Shaping a nanobody against an RloB domain

How does a binder grip a surface rich in charged and polar groups? Such groups are comfortable in water, and covering them costs energy unless the binder supplies partners in return. That is the problem posed by this site, a patch of helix, strand and loop on an RloB domain-containing protein from Actinomycetes.

Target sequence: MPTSRRLPKPLKRSVAQRPELRTIVVFTEGRNSEPDYVNGVKRLPEVRGNVSLRVEIHPEHGVPLTLVQMAIERNRDPEVDECWCIFDVEWPQHHPKLTEAVSLAQEYGIRLAVSNPCFELWLILHHQDHHKFGHTAAVESLSRRLDGRPGKSVDAAKYLPLRKDAVRRAQLLAKRHEREGTPFPNDNPSSGMYLFLQSLEGES

Starting nanobody: DVQLQASGGGSVQAGGSLRLSCVASQNILNFYSMGWYRQVPGSQRERVALIKALFTDYAGSVEGRFTISRDNAKNSIYLQMNNLKPEDSAVYYCRARTVGSYWGQGTQVTVSS

Modelled complex:
Amino acid sequence: MPTSRRLPKPLKRSVAQRPELRTIVVFTEGRNSEPDYVNGVKRLPEVRGNVSLRVEIHPEHGVPLTLVQMAIERNRDPEVDECWCIFDVEWPQHHPKLTEAVSLAQEYGIRLAVSNPCFELWLILHHQDHHKFGHTAAVESLSRRLDGRPGKSVDAAKYLPLRKDAVRRAQLLAKRHEREGTPFPNDNPSSGMYLFLQSLEGES
Amino acid sequence: DVQLQASGGGSVQAGGSLRLSCVASQNILNFYSMGWYRQVPGSQRERVALIKALFTDYAGSVEGRFTISRDNAKNSIYLQMNNLKPEDSAVYYCRARTVGSYWGQGTQVTVSS
């Protein structure tokens, strides 16, 4: 007879549950701001406990469609759980083939964190609300003024403590565009970076 | 939580076929992936088949003989196992990946020579 004929707690499990980190690969075309920020996110305790995050930087392939195609190839790896692409809409000239990139990503299960007009909109949302339609150059300039940085490098440590405010502000922008019927790519300003953070932190 | 219910195991002669089913309690379109794993006593679970988006992947030992498929309307995945061999005998488990990892109860497959 087994030595434990009665368990002290309910036995509900039919198979062993193993703790595993999800493997997430994120693709970005940015040279400085996006990778600086994402590498900072990678080091957060809330992220390190949930995911193995790998960052792929491809500035030479600076169009969204190319990033998505690379992510699709990487998503074939059975050890990769999610692939994300981070890219900008831009204004006054959109990146080429944005609609094609979004459609392909949806078809192949590639997740997107798109910022309109640019990633710096996401950075601004860490400090303040921003509702005004903006040109890329104006948004970049405002972002540099708010954090005082002289160049393109971003100090993630200044931003990450404020990321929950950025998430809330980005969600409010998304809700406003939904109410007003401003669909992608006309949803300036906005950022999908909050979806990326929520996935990494296991947020709901 | 995600609940997974696996079924379809049984006994079969070598060269025979079986079809495993796994029903999820939630919409499987929201999952990152689903798959089938198998385990013999004393060994680690090994991945047999994986489905995610439009991709499938198989262990080398089952490629060409096993097919994973999905029915979104029934929130189910299946494993069609053809040309079964005695070494395919194991307990088979389905798995879903979301933010977490969820496992179904095992279903025994026994292939006799």

Residues are numbered sequentially along each chain, not by an antibody scheme. Every structure here, and every gain, loss or tie, is a computational estimate rather than a measurement. Each design makes substitutions in the working design, the best so far, and is compared with it.

1. The starting nanobody has no dependable modelled position on the target, so its contacts are unknown. The first design makes A53D in CDR2 and Y102G in CDR3. What is the predicted consequence for binding? Decline. The placement remains uncertain, so contacts offer no explanation, and neither substitution can be singled out. Both are dropped.

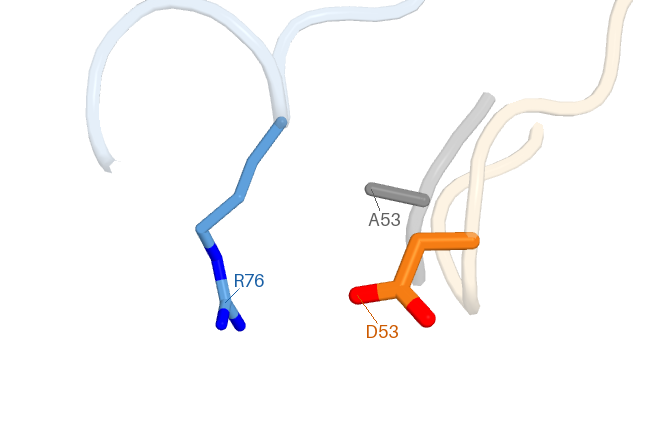
A53D near target Arg76, with the old binder overlaid on the new pose; in the close-ups the old side chain is gray, the new one orange and target residues blue. In every panel, a dashed line is a polar contact in that particular model; the discussion ignores those that don't recur across predictions.

2. R95A and R97S remove two positive charges from CDR3, where neither arginine has a known partner. How would binding shift? It is predicted to weaken. The binder still has no reliable placement. Losing attraction to the target's acidic groups is a possible reason, but only a guess, and both arginines stay.

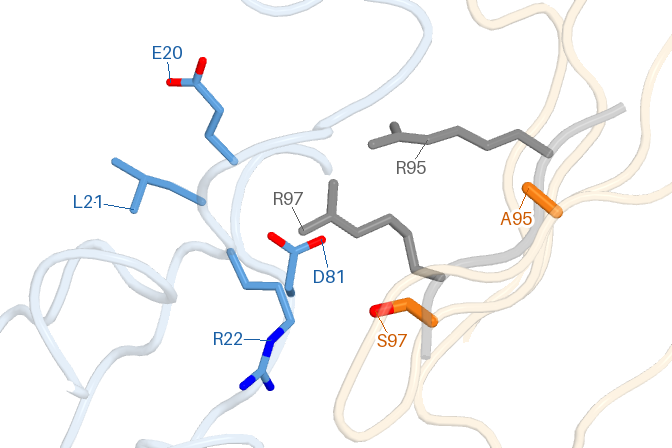
R95A and R97S, with target Glu20, Leu21, Arg22 and Asp81.

3. K52G removes the side chain of a CDR2 lysine whose contacts are likewise unknown. Is predicted binding diminished? Yes, it is. Glycine gives up a charged hydrogen-bond donor and loosens the backbone, but without a trustworthy pose we cannot tell which matters. Lys52 is kept.

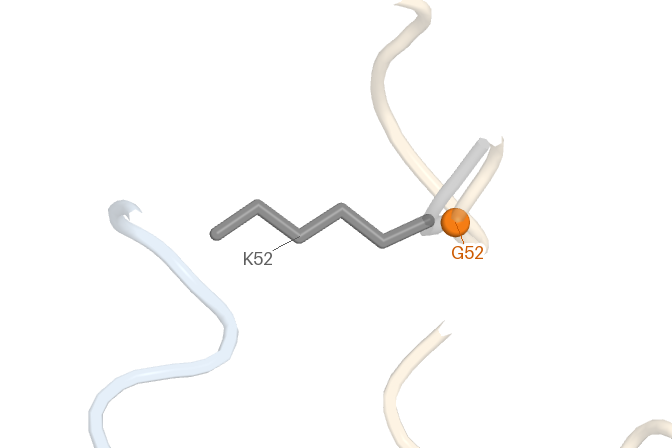
K52G, with the old binder overlaid on the new pose and no target residue near enough to draw.

4. Y32L in CDR1 and F55R in CDR2 replace two aromatic residues, neither with established contacts. Does this hurt binding? Yes, the prediction is that it does. The pose stays unresolved and cannot tell us which substitution is responsible, so the starting nanobody remains the working design.

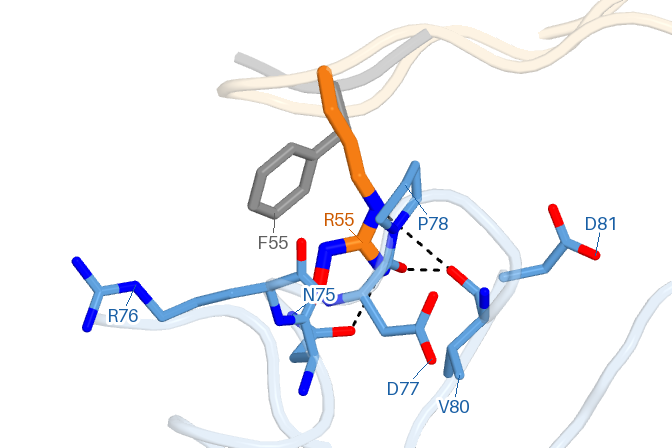
F55R, with target Asn75, Arg76, Asp77, Pro78, Val80 and Asp81.

5. D57F exchanges a CDR2 aspartate, also without known partners, for an aromatic ring. What verdict describes the predicted effect? Improvement. The binder now takes a well-defined position, with Phe57 against the target's Arg76 and Pro78. A flat ring suits both a proline ring and an arginine side chain, and removing a negative charge beside an acid-rich loop may also help. This becomes the working design.

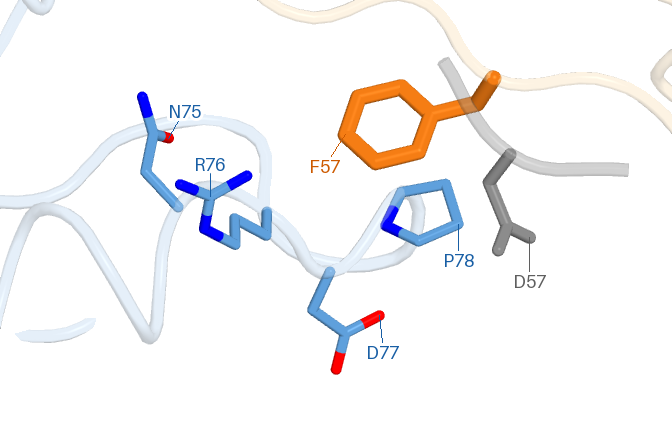
D57F, with target Asn75, Arg76, Asp77 and Pro78.

6. Leu50 in CDR2 also rests against the target's Pro78. How would binding shift with L50I? It is predicted to weaken sharply, and the pose becomes uncertain. Isoleucine is the same size as leucine but branches closer to the backbone, which suggests that this spot requires a particular shape as well as a nonpolar surface. Leu50 stays.

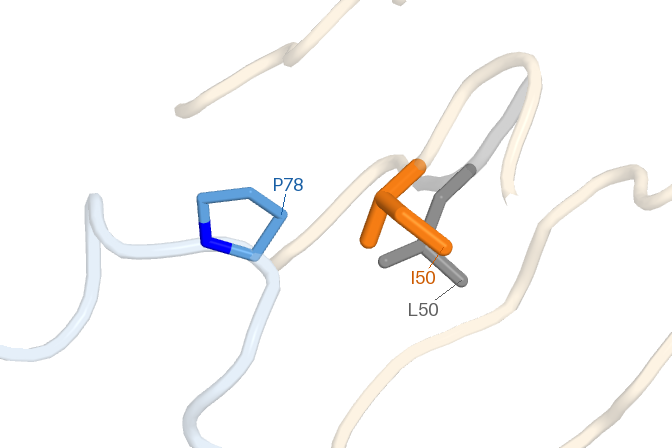
L50I, with target Pro78.

7. In CDR2, Leu54 lies against the target's Glu107 and Tyr108, and Phe57 against Arg76 and Pro78. Is predicted binding diminished by L54R with F57L? Yes, diminished. No reliable placement survives. Leucine may cover Pro78 less well than a ring does, or arginine may fit poorly at 54; this design cannot separate the two, and both are discarded.

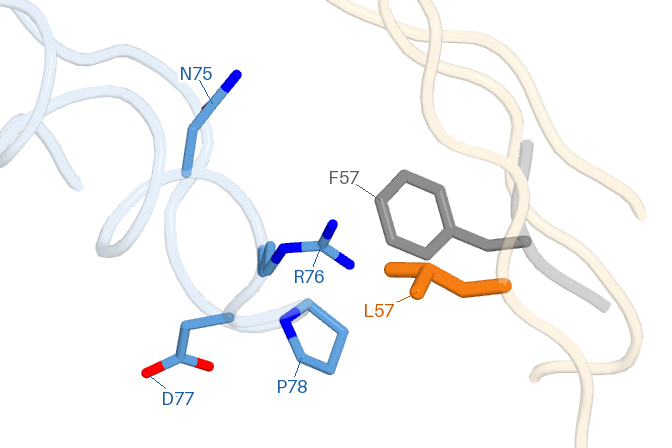
F57L, with target Asn75, Arg76, Asp77 and Pro78.

8. The next design pairs F55Y with F57L. Phe55 touches the target's Ile72, Asn75, Arg76 and Tyr108, all in helices, while Phe57 touches Arg76 and Pro78. Does the pair hurt predicted binding? Yes, badly. The pose is again lost. An added hydroxyl might crowd position 55, but the ring at 57 has gone too, so the cause is open. Neither is kept.

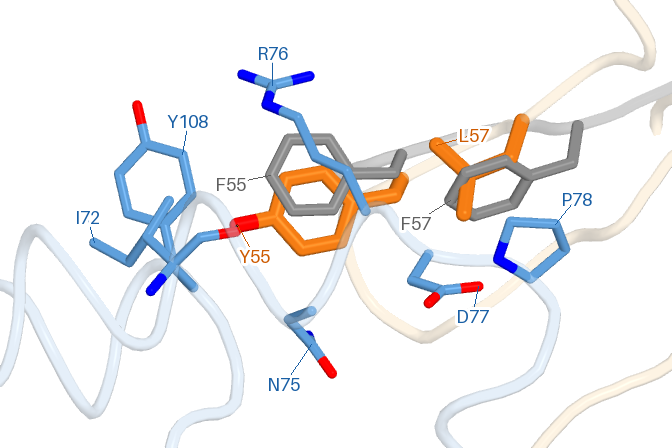
F55Y and F57L, with target Ile72, Asn75, Arg76, Asp77, Pro78 and Tyr108.

9. F55Q alone puts a polar amide in place of the ring that touches the target's Ile72, Asn75, Arg76 and Tyr108. The predicted consequence? Improvement. The binder shifts, and Gln55 hydrogen-bonds to Asn75 and the backbone of Ile72 while lying against Asn75 and Tyr108. A slim, neutral amide probably satisfies polar groups that phenylalanine could only cover. F55Q joins the working design.

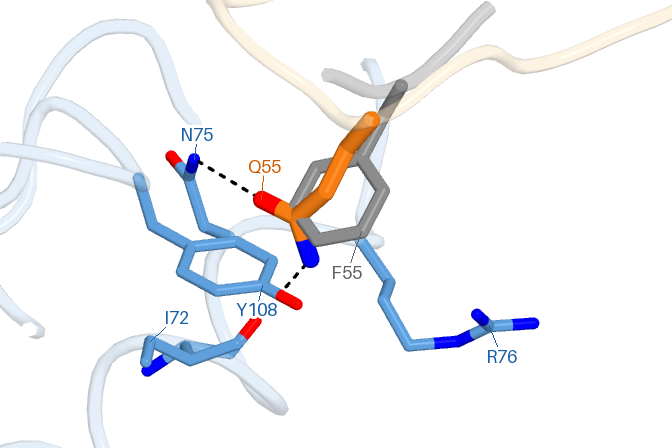
F55Q, with target Ile72, Asn75, Arg76 and Tyr108.

10. Ala53 in CDR2 sits against the target's Tyr108. What would happen to binding with A53G? It is predicted to weaken greatly, and the binder loses its defined position. Only a methyl group has gone, but it may both fill a gap beside the tyrosine and restrain a loop that glycine leaves too flexible. Ala53 is retained.

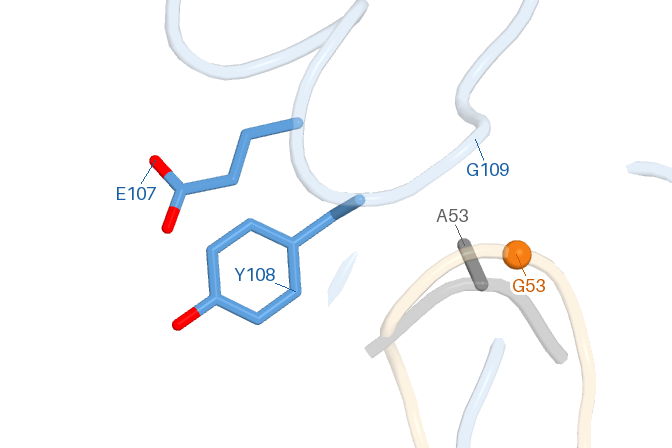
A53G, with target Glu107, Tyr108 and Gly109.

11. Phe57 now contacts the target's Pro78, while Thr98 in CDR3 only grazes Arg22. Is predicted binding diminished by F57Y with T98S? No, it is enhanced. The pose moves, yet Tyr57 still meets Pro78 and Ser98 still only brushes Arg22. These contacts do not explain the gain, and neither substitution can claim it alone. Both are carried forward.

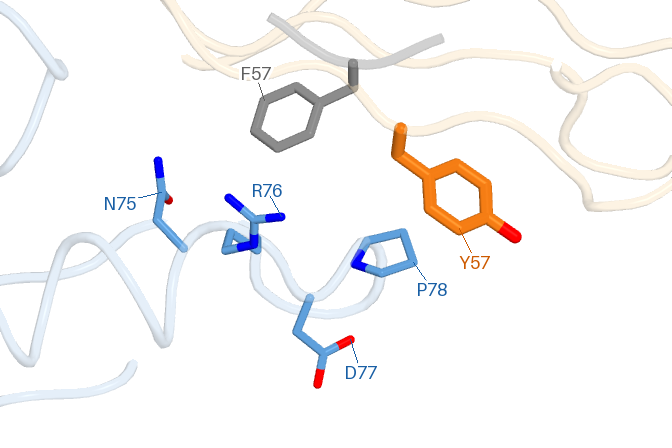
F57Y, with target Asn75, Arg76, Asp77 and Pro78.

12. L50W places the largest side chain where the binder's Leu50 meets the target's Pro78. Does it hurt binding? Yes, the predicted loss is large, and no dependable pose remains. Tryptophan is probably too bulky. Since isoleucine also fared badly, the space seems to fit leucine closely, and Leu50 stays.

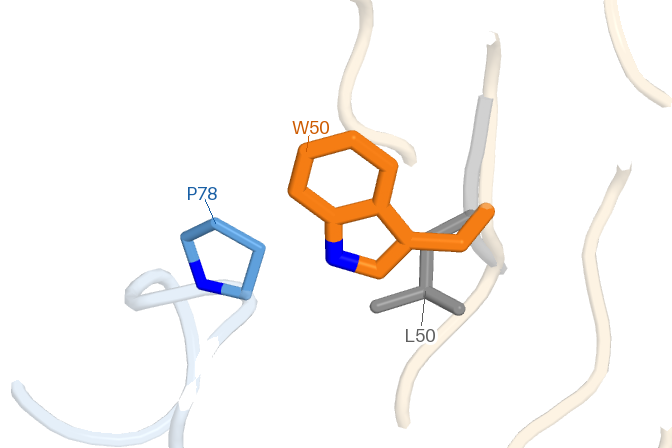
L50W, with the variant overlaid on the earlier design's pose beside target Pro78.

13. Val99 in CDR3 touches the target's Arg22 and Gly202. Which word sums up the predicted effect of V99P? Improvement. Pro99 has no lasting target contact, but the binder repositions: Ser98 gains hydrogen bonds to Arg22 and Glu82, and Gln55 settles against Asn75. Proline restricts the backbone, so it may hold CDR3 in a shape that presents its neighbour well. The working design takes on V99P.

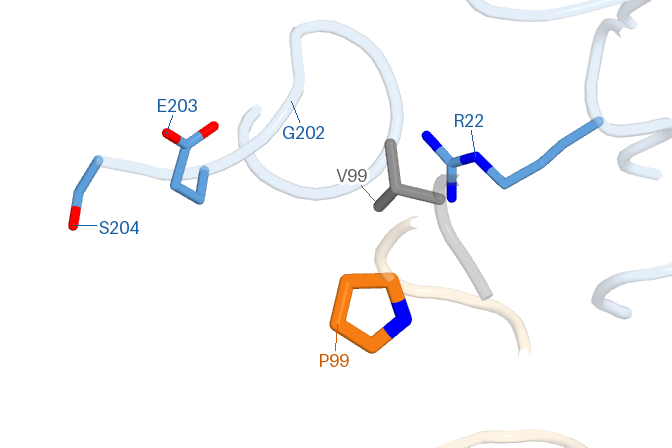
V99P, with target Arg22, Gly202, Glu203 and Ser204.

14. L54K brings a positive charge to where the binder's Leu54 touches the target's Glu107 and Tyr108. How would binding shift? It is predicted to stay about the same. Lys54 keeps both contacts and adds a salt bridge to Glu107. That attraction may merely repay the cost of drawing charges out of water and restraining a flexible side chain. The working design keeps Leu54.

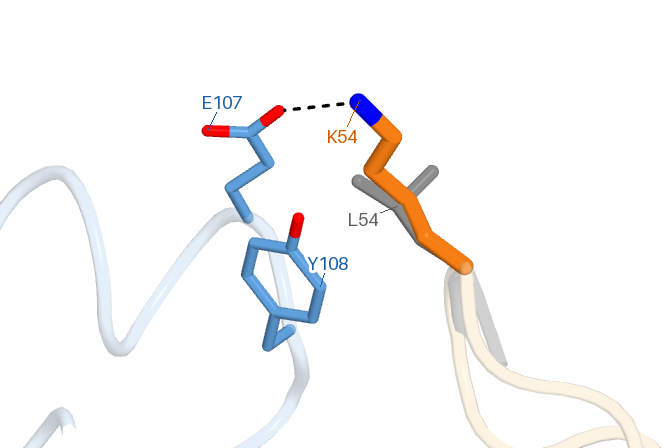
L54K, with target Glu107 and Tyr108.

15. The binder's Lys52 hydrogen-bonds to the target's backbone at Asn75, Asp77 and Val80, and Ala53 touches Tyr108. Is predicted binding diminished by K52R with A53F? Yes, it falls. Arg52 keeps those bonds and adds the backbone of Pro78, while Phe53 reaches Gly109 as well as Tyr108. The extra contacts do not account for a loss; either larger side chain might strain the fit. Both are dropped.

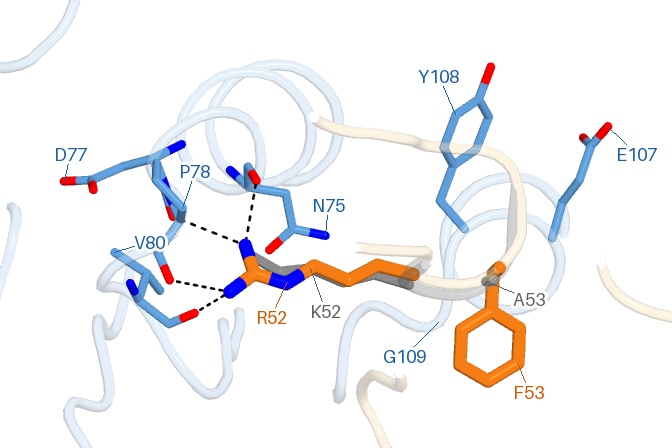
K52R and A53F, with target Asn75, Asp77, Pro78, Val80, Glu107, Tyr108 and Gly109.

16. Tyr32 in CDR1 hydrogen-bonds to the target's Asn75 and the backbone of Cys83, and nestles among Asn75, Asp81, Glu82, Gly109 and Arg111. Does Y32R hurt predicted binding? Yes, severely. Arg32 touches Glu82 and Arg111, forming a salt bridge with the first but bringing like charges together at the second. As the pose shifts, the binder's Arg97 loses Asp81 and the Leu21 backbone, and Ser98 loses its bond to Arg22. The site probably needs tyrosine's neutral ring and hydroxyl, and Tyr32 stays.

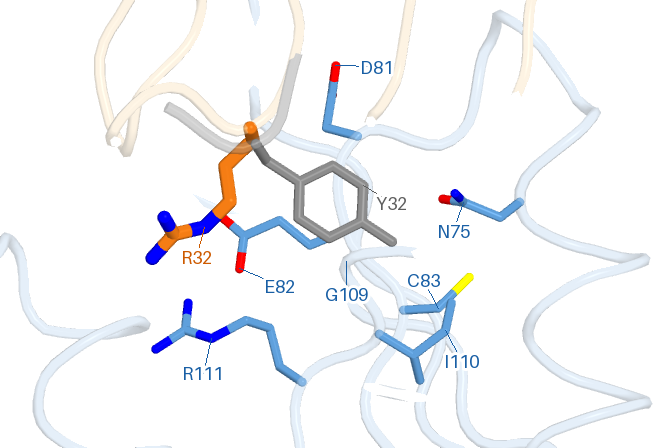
Y32R, with target Asn75, Asp81, Glu82, Cys83, Gly109, Ile110 and Arg111.

17. The binder's Ser98 hydrogen-bonds to the target's Arg22 and Glu82 and lies against the latter. What does S98D do to predicted binding? Decline, and a steep one. Asp98 holds no stable contact, the binder moves, and Tyr32 loses Asn75 and Asp81. A hydroxyl can both donate and accept hydrogen bonds, whereas aspartate is probably repelled by Glu82. Ser98 is kept.

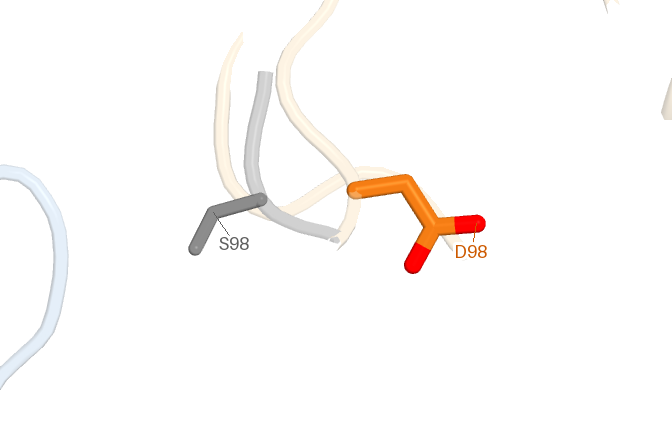
S98D, with the old binder overlaid on the new pose and no target residue near enough to draw.

The best design overall is number 13, which carries F55Q, D57Y, T98S and V99P. It is predicted to bind far better than the starting nanobody, with a confidently modelled interface.

Final nanobody: DVQLQASGGGSVQAGGSLRLSCVASQNILNFYSMGWYRQVPGSQRERVALIKALQTYYAGSVEGRFTISRDNAKNSIYLQMNNLKPEDSAVYYCRARSPGSYWGQGTQVTVSS

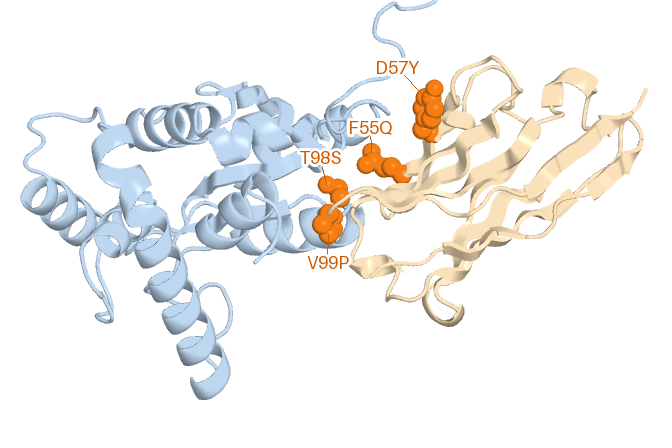
The final complex, with the target pale blue, the binder pale orange and the side chains that differ from the start as orange spheres.

What, then, does this target want? The predictions favor polar groups matched to specific partners: Tyr32 reaching Asn75 and the Cys83 backbone, Lys52 bonding to the backbone from Asn75 to Val80, Gln55 meeting Ile72 and Asn75, and Ser98 bridging Arg22 and Glu82, apparently helped by proline at 99.

They also favor well-fitted nonpolar contacts. The target's Pro78 takes leucine at binder position 50 and an aromatic ring at 57. Its Tyr108 takes alanine at 53, with leucine or lysine at 54. Arginines meet the acidic residues in the final model: Arg95 pairs with Glu20, Arg97 with Glu20 and Asp81, and framework Arg47 with Glu79, though none is tested alone.

The predictions advise against isoleucine or tryptophan at 50, glycine at 52 or 53, positive charge at 32 and negative charge at 98. Above all, avoid assuming that another salt bridge or a larger side chain will help unless it also suits the neighbouring residues.